Interviewer: The target is an AlpA family transcriptional regulator from Paraburkholderia, possibly a single domain of it: MSASKQHKGLRVGCTAAKLGIGISSVWHRAKTEPDFPLPIKIGANTTIWIESELDEYIERQIAKTRGTAHAPISSKTGA

The starting antibody Fv has this heavy chain (HC) and light chain (LC), each numbered sequentially: VH: EVQLVESGGGLVQPGGSLRLSCAASGFPFSFYAIHWVRQAPGKGLEWVAATIAFFDTTTYADSVKGRFTISADTSKNTAYLQMNSLRAEDTAVYYCARGSSTPRNTLFYWGQGTLVTVSS VL: DIQMTQSPSSLSASVGDRVTITCRASQSIDDFLAWYQQKPGKAPKLLIYSASDLESGVPSRFSGSRSGTDFTLTISSLQPEDFATYYCQQSKGPPTFGQGTKVEIK

In silico complex, binder last:
Amino acid sequence: MSASKQHKGLRVGCTAAKLGIGISSVWHRAKTEPDFPLPIKIGANTTIWIESELDEYIERQIAKTRGTAHAPISSKTGA
Amino acid sequence: EVQLVESGGGLVQPGGSLRLSCAASGFPFSFYAIHWVRQAPGKGLEWVAATIAFFDTTTYADSVKGRFTISADTSKNTAYLQMNSLRAEDTAVYYCARGSSTPRNTLFYWGQGTLVTVSS
Amino acid sequence: DIQMTQSPSSLSASVGDRVTITCRASQSIDDFLAWYQQKPGKAPKLLIYSASDLESGVPSRFSGSRSGTDFTLTISSLQPEDFATYYCQQSKGPPTFGQGTKVEIK
Repeated sequence: MSASKQHKGLRVGCTAAKLGIGISSVWHRAKTEPDFPLPIKIGANTTIWIESELDEYIERQIAKTRGTAHAPISSKTGA
Repeated sequence: EVQLVESGGGLVQPGGSLRLSCAASGFPFSFYAIHWVRQAPGKGLEWVAATIAFFDTTTYADSVKGRFTISADTSKNTAYLQMNSLRAEDTAVYYCARGSSTPRNTLFYWGQGTLVTVSS
Repeated sequence: DIQMTQSPSSLSASVGDRVTITCRASQSIDDFLAWYQQKPGKAPKLLIYSASDLESGVPSRFSGSRSGTDFTLTISSLQPEDFATYYCQQSKGPPTFGQGTKVEIK
């Protein structure tokens, strides 16, 4: 259980910065990639990504690259 | 709590049409993939279609393309499956299911299913 | 289109047995593999997602693993409530399911 985990929301600009990609790429991935986190709406004009879900996405990208090369990966995150 | 409730199943003749509904509650409807999955009597699971209302995207299994249309009404938190040109092989229990934010195509929540019987 | 080949189609086992079910994907799907349990007259229930992650409330006797495009569901010690049909499903693209494995009491 991750009961102590804080949920932090990132708007598209901070999401793009965190991932090292352009803002338009964040929207494109959200629309088209099955493994990219879907955003949520927390107000009439505010759309965010949950930072822990973005962290898990990064971990999956690392594991895919490194696990493919040499060793099995272990995932400890849940939905 | 997440709930998905299917309705609209019934008996229909080959070549006929039927519309299924999936009433959703307990989550921000437009931001999750809503899927239809069917299971013919005594058979396995077959994915049918999915939609994400926020992106207005739809995808279909090849077996139903051109005959089935998935849609969503965000004002009612309801997804629909319009089934046209029905065939005997479309006879199945139809489940509505919801994905997660990631991975969106893993089906974490399922409705109870609604039976469609296509028979002359 | 990503095809999932699941085996065996059925098996008979006794309470306490170790049970192994396999799925093979027709192309790379990374870890995007889920396992479901279905009992007669009920909707499927998610057991494992992302190849090896247990869904909340699922007993630890269930585990999932991956080797390349080969995926395995293991039940370490079969219990009476585990007699059911199991399905794998790839979630990398539009979902496709394996044909199912019916686990029956011996």

Where does it sit?

Designer: On the target's P34 to K41 stretch and neighbouring helices. HC F31 covers target P39, I40 and K41, while HC F54 and F55 meet W27, A30 and K31. HC S101, T102 and R104 hydrogen-bond to the target's backbone, and LC D30 pairs with target K64. The structures and outcomes are all model predictions, so experiments could show something different.

Interviewer: The first trial is HC F31Y, in CDR-H1. What happens?

Designer: It is predicted to be harmless, with no gain. Tyrosine keeps target K41 but loses P39 and I40, while LC F32 picks up target R60. The starting design remains the current lead.

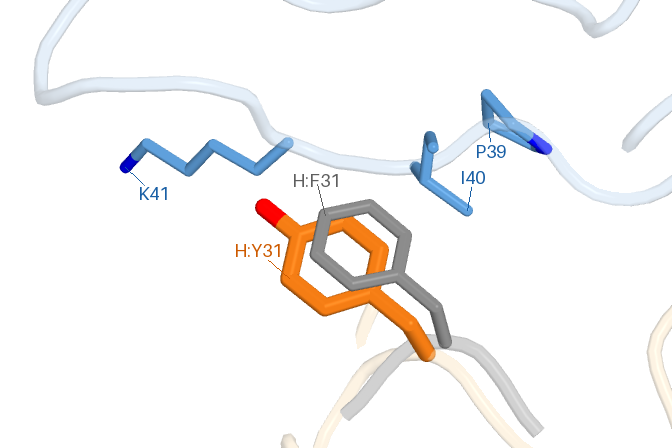
HC F31Y near target P39, I40 and K41, with the old side chain gray, the new one orange and target residues blue. The close-ups each come from a single predicted structure, whose polar contacts are dashed; the text follows the consensus of the predictions, so the two can differ.

Interviewer: What about HC I52R, in CDR-H2?

Designer: The predicted effect is negative. Isoleucine grazes target L38, and with arginine the complex has no reliable placement. A long, charged side chain may suit that hydrophobic neighbour poorly.

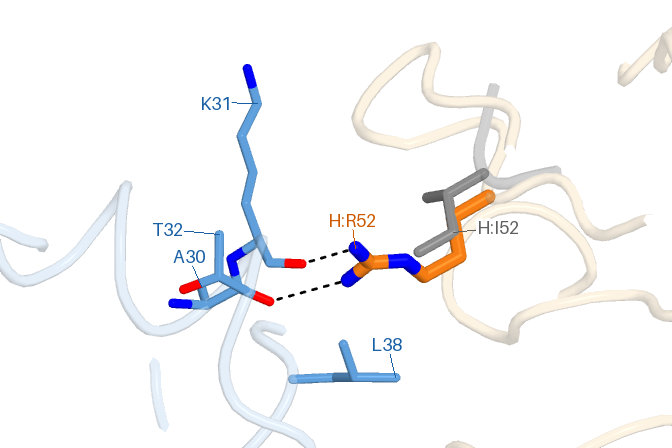
HC I52R with target A30, K31, T32 and L38.

Interviewer: And HC F55Y+S101F, in CDR-H2 and CDR-H3?

Designer: That design is predicted to bind worse. HC F55 lies against target A30 and K31, while HC S101 hydrogen-bonds to E53 and the L38 backbone. Phenylalanine lacks serine's hydroxyl, but the new pose is uncertain and either mutation could be responsible.

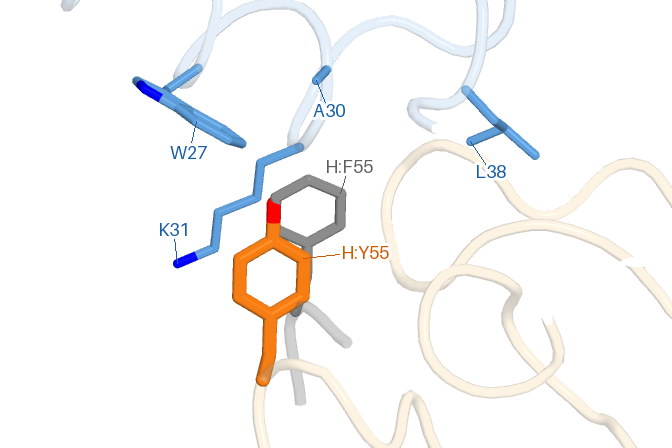
HC F55Y with target W27, A30, K31 and L38.

Interviewer: How does HC P28D, in CDR-H1, fare?

Designer: It is predicted to be helpful and becomes the current lead. Neither residue keeps a stable contact with the target, so the contacts don't explain the gain. Replacing proline might let the loop settle differently.

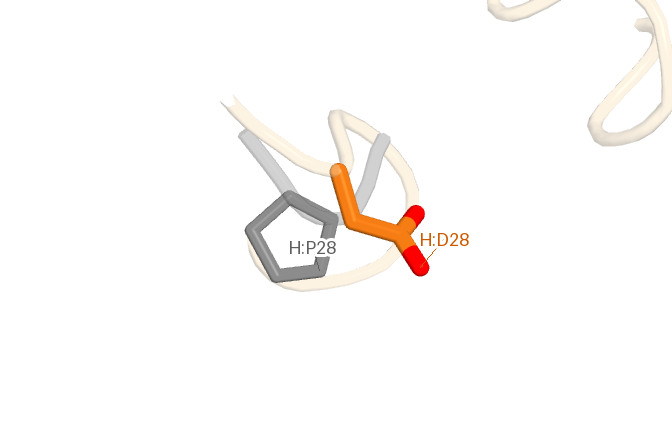
HC P28D, with no target residue close enough to draw.

Interviewer: Next is HC R98S, at the base of CDR-H3.

Designer: This is predicted to be harmful. Arginine only brushes target G78, and the serine variant cannot be positioned reliably. Arginine here often supports an antibody's CDR-H3 loop, which may be what is lost.

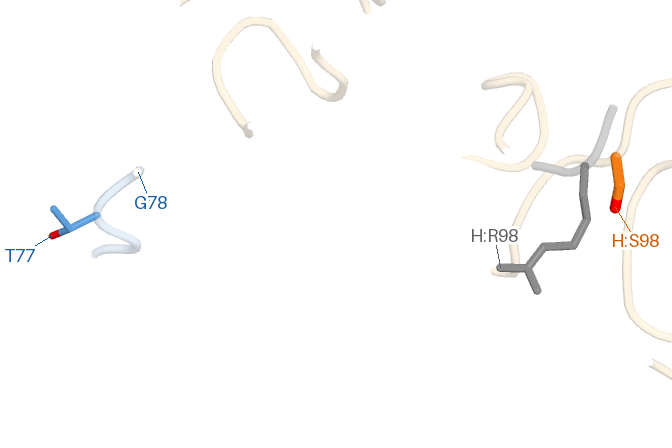
HC R98S with target T77 and G78.

Interviewer: What does HC F31Y do now that HC D28 is present?

Designer: The predicted effect is neutral, so the current lead stays. Tyrosine rests against target I40 and K41, without phenylalanine's P39 contact. Its hydroxyl seems to add little.

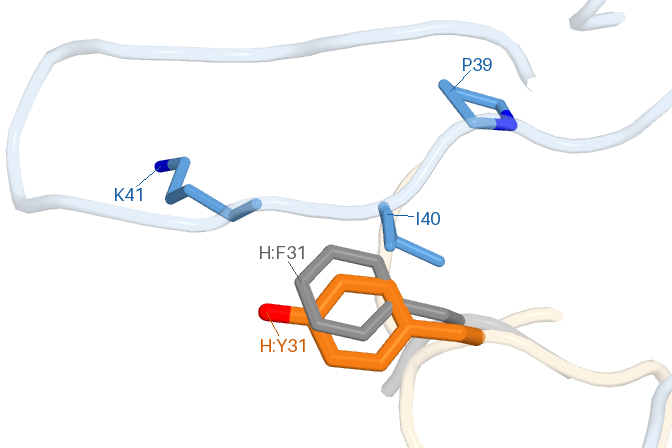
HC F31Y with target P39, I40 and K41.

Interviewer: And HC T57S+N105E, in CDR-H2 and CDR-H3?

Designer: The pair is predicted to bind far worse. HC T57 leans on target K31 and HC N105 skims P34; afterwards no dependable pose emerges. Losing a methyl group could matter, as could adding negative charge near target E33 and D35, but this trial can't separate them.

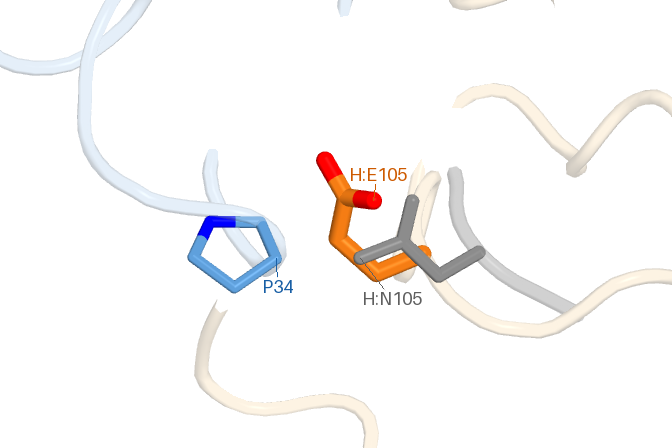
HC N105E with target P34.

Interviewer: What comes of HC P103H, in CDR-H3?

Designer: The predicted effect is strongly positive, making this the current lead. Proline just reaches target P34, and histidine lightly touches both P34 and R60. LC D30 also settles against target K64. Those changes seem small for such a gain, so removing proline's backbone constraint may contribute.

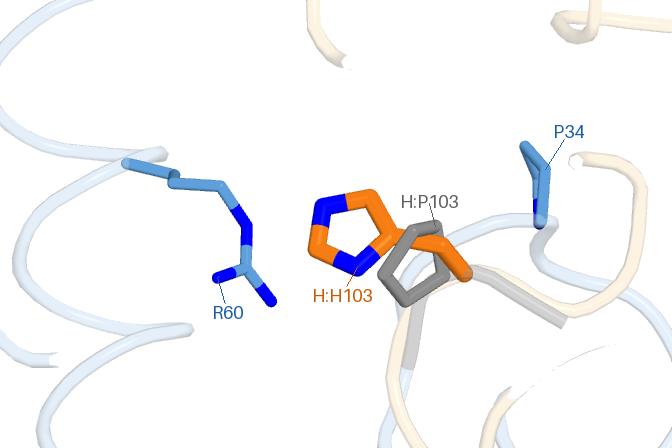
HC P103H with target P34 and R60.

Interviewer: And its neighbour, HC T102R?

Designer: It is predicted to bind worse. In the current lead, threonine fits against target P37 and E53. Arginine keeps E53 and forms a salt bridge with E56, but leaves P37, and LC D30 loses its packing against target K64. A compact fit apparently matters more than the new charge pair.

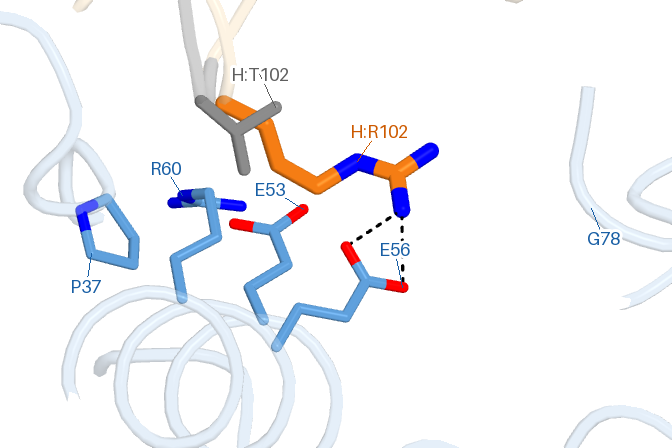
HC T102R with target P37, E53, E56 and R60.

Interviewer: What about LC Y49L+D53Q, in the framework and CDR-L2?

Designer: Together they are predicted to be harmless, though no improvement. Neither position holds the target before or after, which may explain the tolerance. LC D30's packing against target K64 disappears without evident cost.

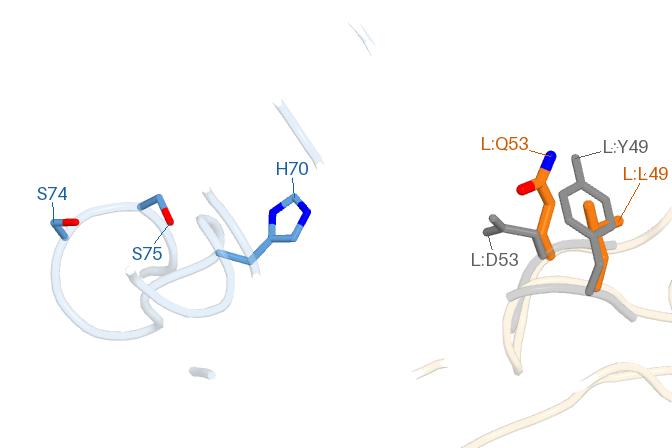
LC Y49L+D53Q with target H70, S74 and S75.

Interviewer: And LC S56Q, also in CDR-L2?

Designer: The predicted effect is neutral. Neither serine nor the longer glutamine engages the target consistently. The packing between LC D30 and target K64 goes again, suggesting it is dispensable.

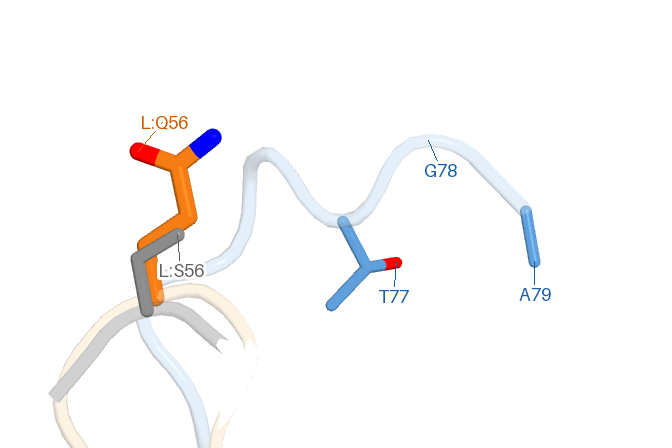
LC S56Q with target T77, G78 and A79.

Interviewer: How about LC F32L, in CDR-L1?

Designer: It is predicted to bind about as well. Phenylalanine covers target P34 and D35, while leucine reaches only D35. An aromatic ring seems optional here.

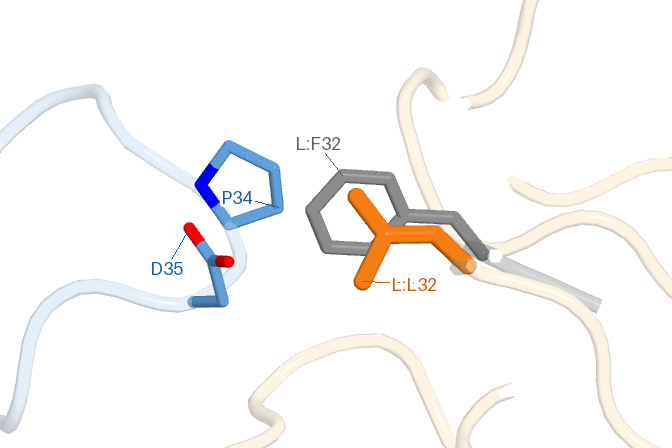
LC F32L with target P34 and D35.

Interviewer: Now HC A33V+LC D30W, in CDR-H1 and CDR-L1.

Designer: The combination is predicted to be harmless, and the current lead stays. Valine, like alanine, only grazes target L38, and HC I52 loses its packing there. Tryptophan trades the salt bridge with target K64 for packing against A63 and K64, while LC D31 gains a salt bridge with target R60. These changes may cancel out.

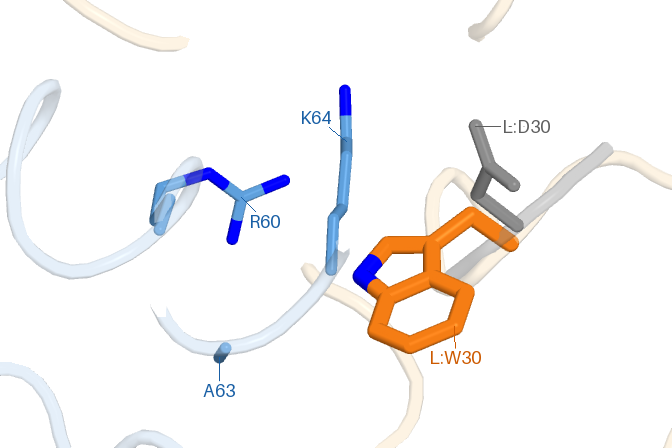
LC D30W with target R60, A63 and K64.

Interviewer: And LC D53S+S56T, both in CDR-L2?

Designer: Predicted binding is essentially unchanged. Old and new residues alike make no lasting target contact, so these small polar swaps probably have little to act on.

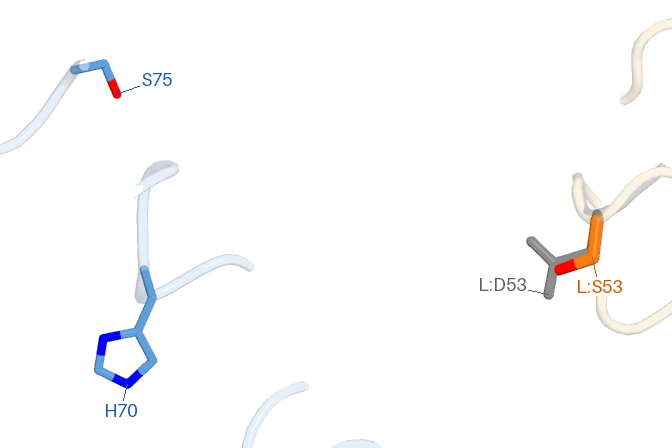
LC D53S with target H70 and S75.

Interviewer: What happens with HC F31Y+T106V, in CDR-H1 and CDR-H3?

Designer: This design is predicted to bind better and becomes the current lead. Either ring at HC 31 lies against target I40 and K41, and HC 106 has no persistent target contact with either residue. HC F54 shifts from target W27 to K41. F31Y alone is neutral in earlier backgrounds, so valine may help shape the loop, but no trial isolates it.

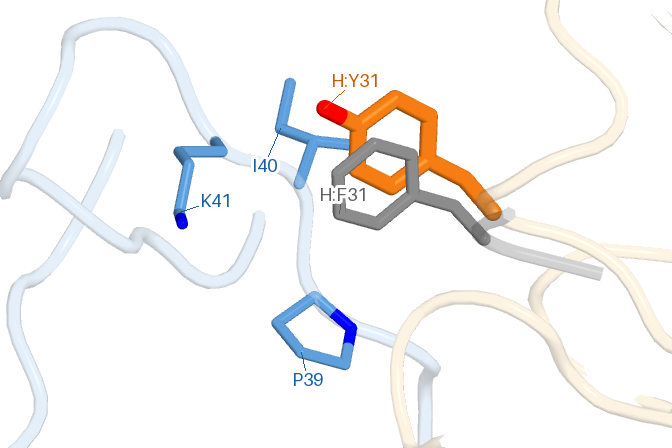
HC F31Y with target P39, I40 and K41.

Interviewer: What about HC T102H?

Designer: The predicted effect is negative. Histidine keeps threonine's contact with target P37 but loses E53. Like arginine, it holds only part of what threonine does, suggesting this spot favors a small side chain.

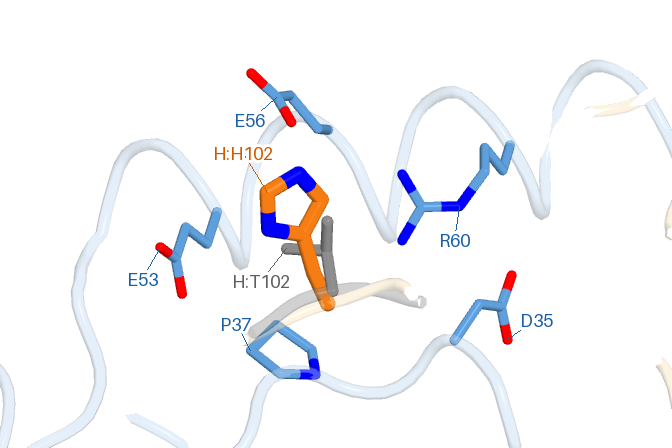
HC T102H with target P37, E53, E56 and R60.

Interviewer: And HC Y31F+F55Y?

Designer: They are predicted to be very harmful. HC 31 keeps target I40 and K41. At HC 55, tyrosine retains phenylalanine's contacts with target W27, A30, K31, L38 and P39, and adds a hydrogen bond to the A30 backbone, while HC I52 slips off L38. A hydroxyl may be awkward in this largely hydrophobic patch, though the reversal at HC 31 could contribute too.

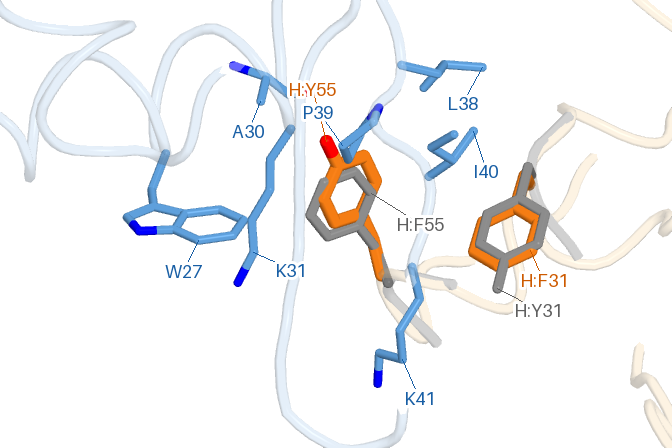
HC Y31F+F55Y with target W27, A30, K31 and L38 through K41.

Interviewer: How does HC F55P+S101Y fare?

Designer: It is predicted to bind much worse. Proline keeps target A30, K31 and P39 but loses W27 and L38. Tyrosine preserves the backbone hydrogen bond to L38 but loses serine's bond to E53. HC F54 gains target W27 and T47, while HC R104 loses its bond to the target's K31 backbone. Both lost packing and lost hydrogen bonds plausibly matter, in unknown shares.

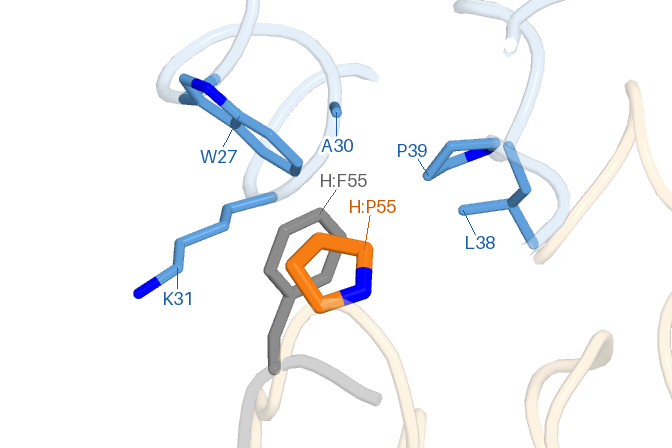
HC F55P with target W27, A30, K31, L38 and P39.

Interviewer: Which design comes out best overall?

Designer: HC P28D+F31Y+P103H+T106V, with the LC unchanged. It is predicted to bind far better than the start, with a confidently modelled interface: VH: EVQLVESGGGLVQPGGSLRLSCAASGFDFSYYAIHWVRQAPGKGLEWVAATIAFFDTTTYADSVKGRFTISADTSKNTAYLQMNSLRAEDTAVYYCARGSSTHRNVLFYWGQGTLVTVSS VL: DIQMTQSPSSLSASVGDRVTITCRASQSIDDFLAWYQQKPGKAPKLLIYSASDLESGVPSRFSGSRSGTDFTLTISSLQPEDFATYYCQQSKGPPTFGQGTKVEIK

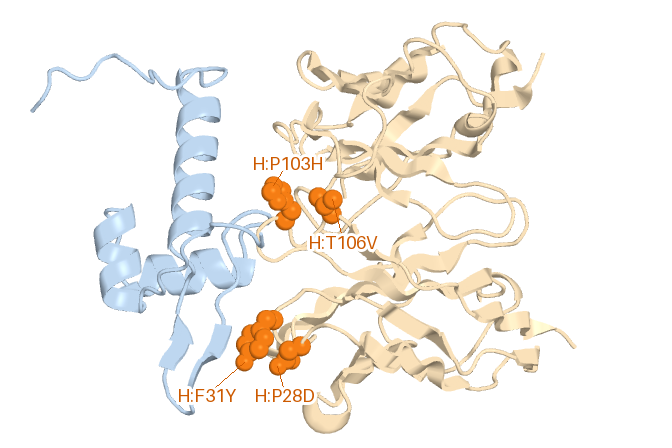
The final complex, with the target pale blue, the binder pale orange and side chains that differ from the start as orange spheres.

Interviewer: So what does this target want from a binder?

Designer: The predictions favor hydrophobic cover over target W27 to K41: phenylalanine at HC 54 and 55, isoleucine at HC 52 against L38, and an aromatic ring at HC 31 against I40 and K41. In CDR-H3, they favor small hydroxyl-bearing residues at HC 101 and 102, beside target P37, L38 and E53. HC R104 hydrogen-bonds to the backbone of target A30, K31, E33, P34 and F36, and looks central, though no trial changes it.

Around that core, they favor histidine at HC 103 and aspartate at HC 28 over proline, and tyrosine at HC 31 together with valine at HC 106. LC 32 accepts either phenylalanine or leucine against target D35, and the CDR-L2 changes make little difference.

Avoid arginine at HC 52, bulky residues at HC 102 and serine at HC 98. Be wary of replacing HC F55, S101, T57 or N105, although that evidence comes only from paired mutations. An extra salt bridge or hydrogen bond does not by itself improve predicted binding.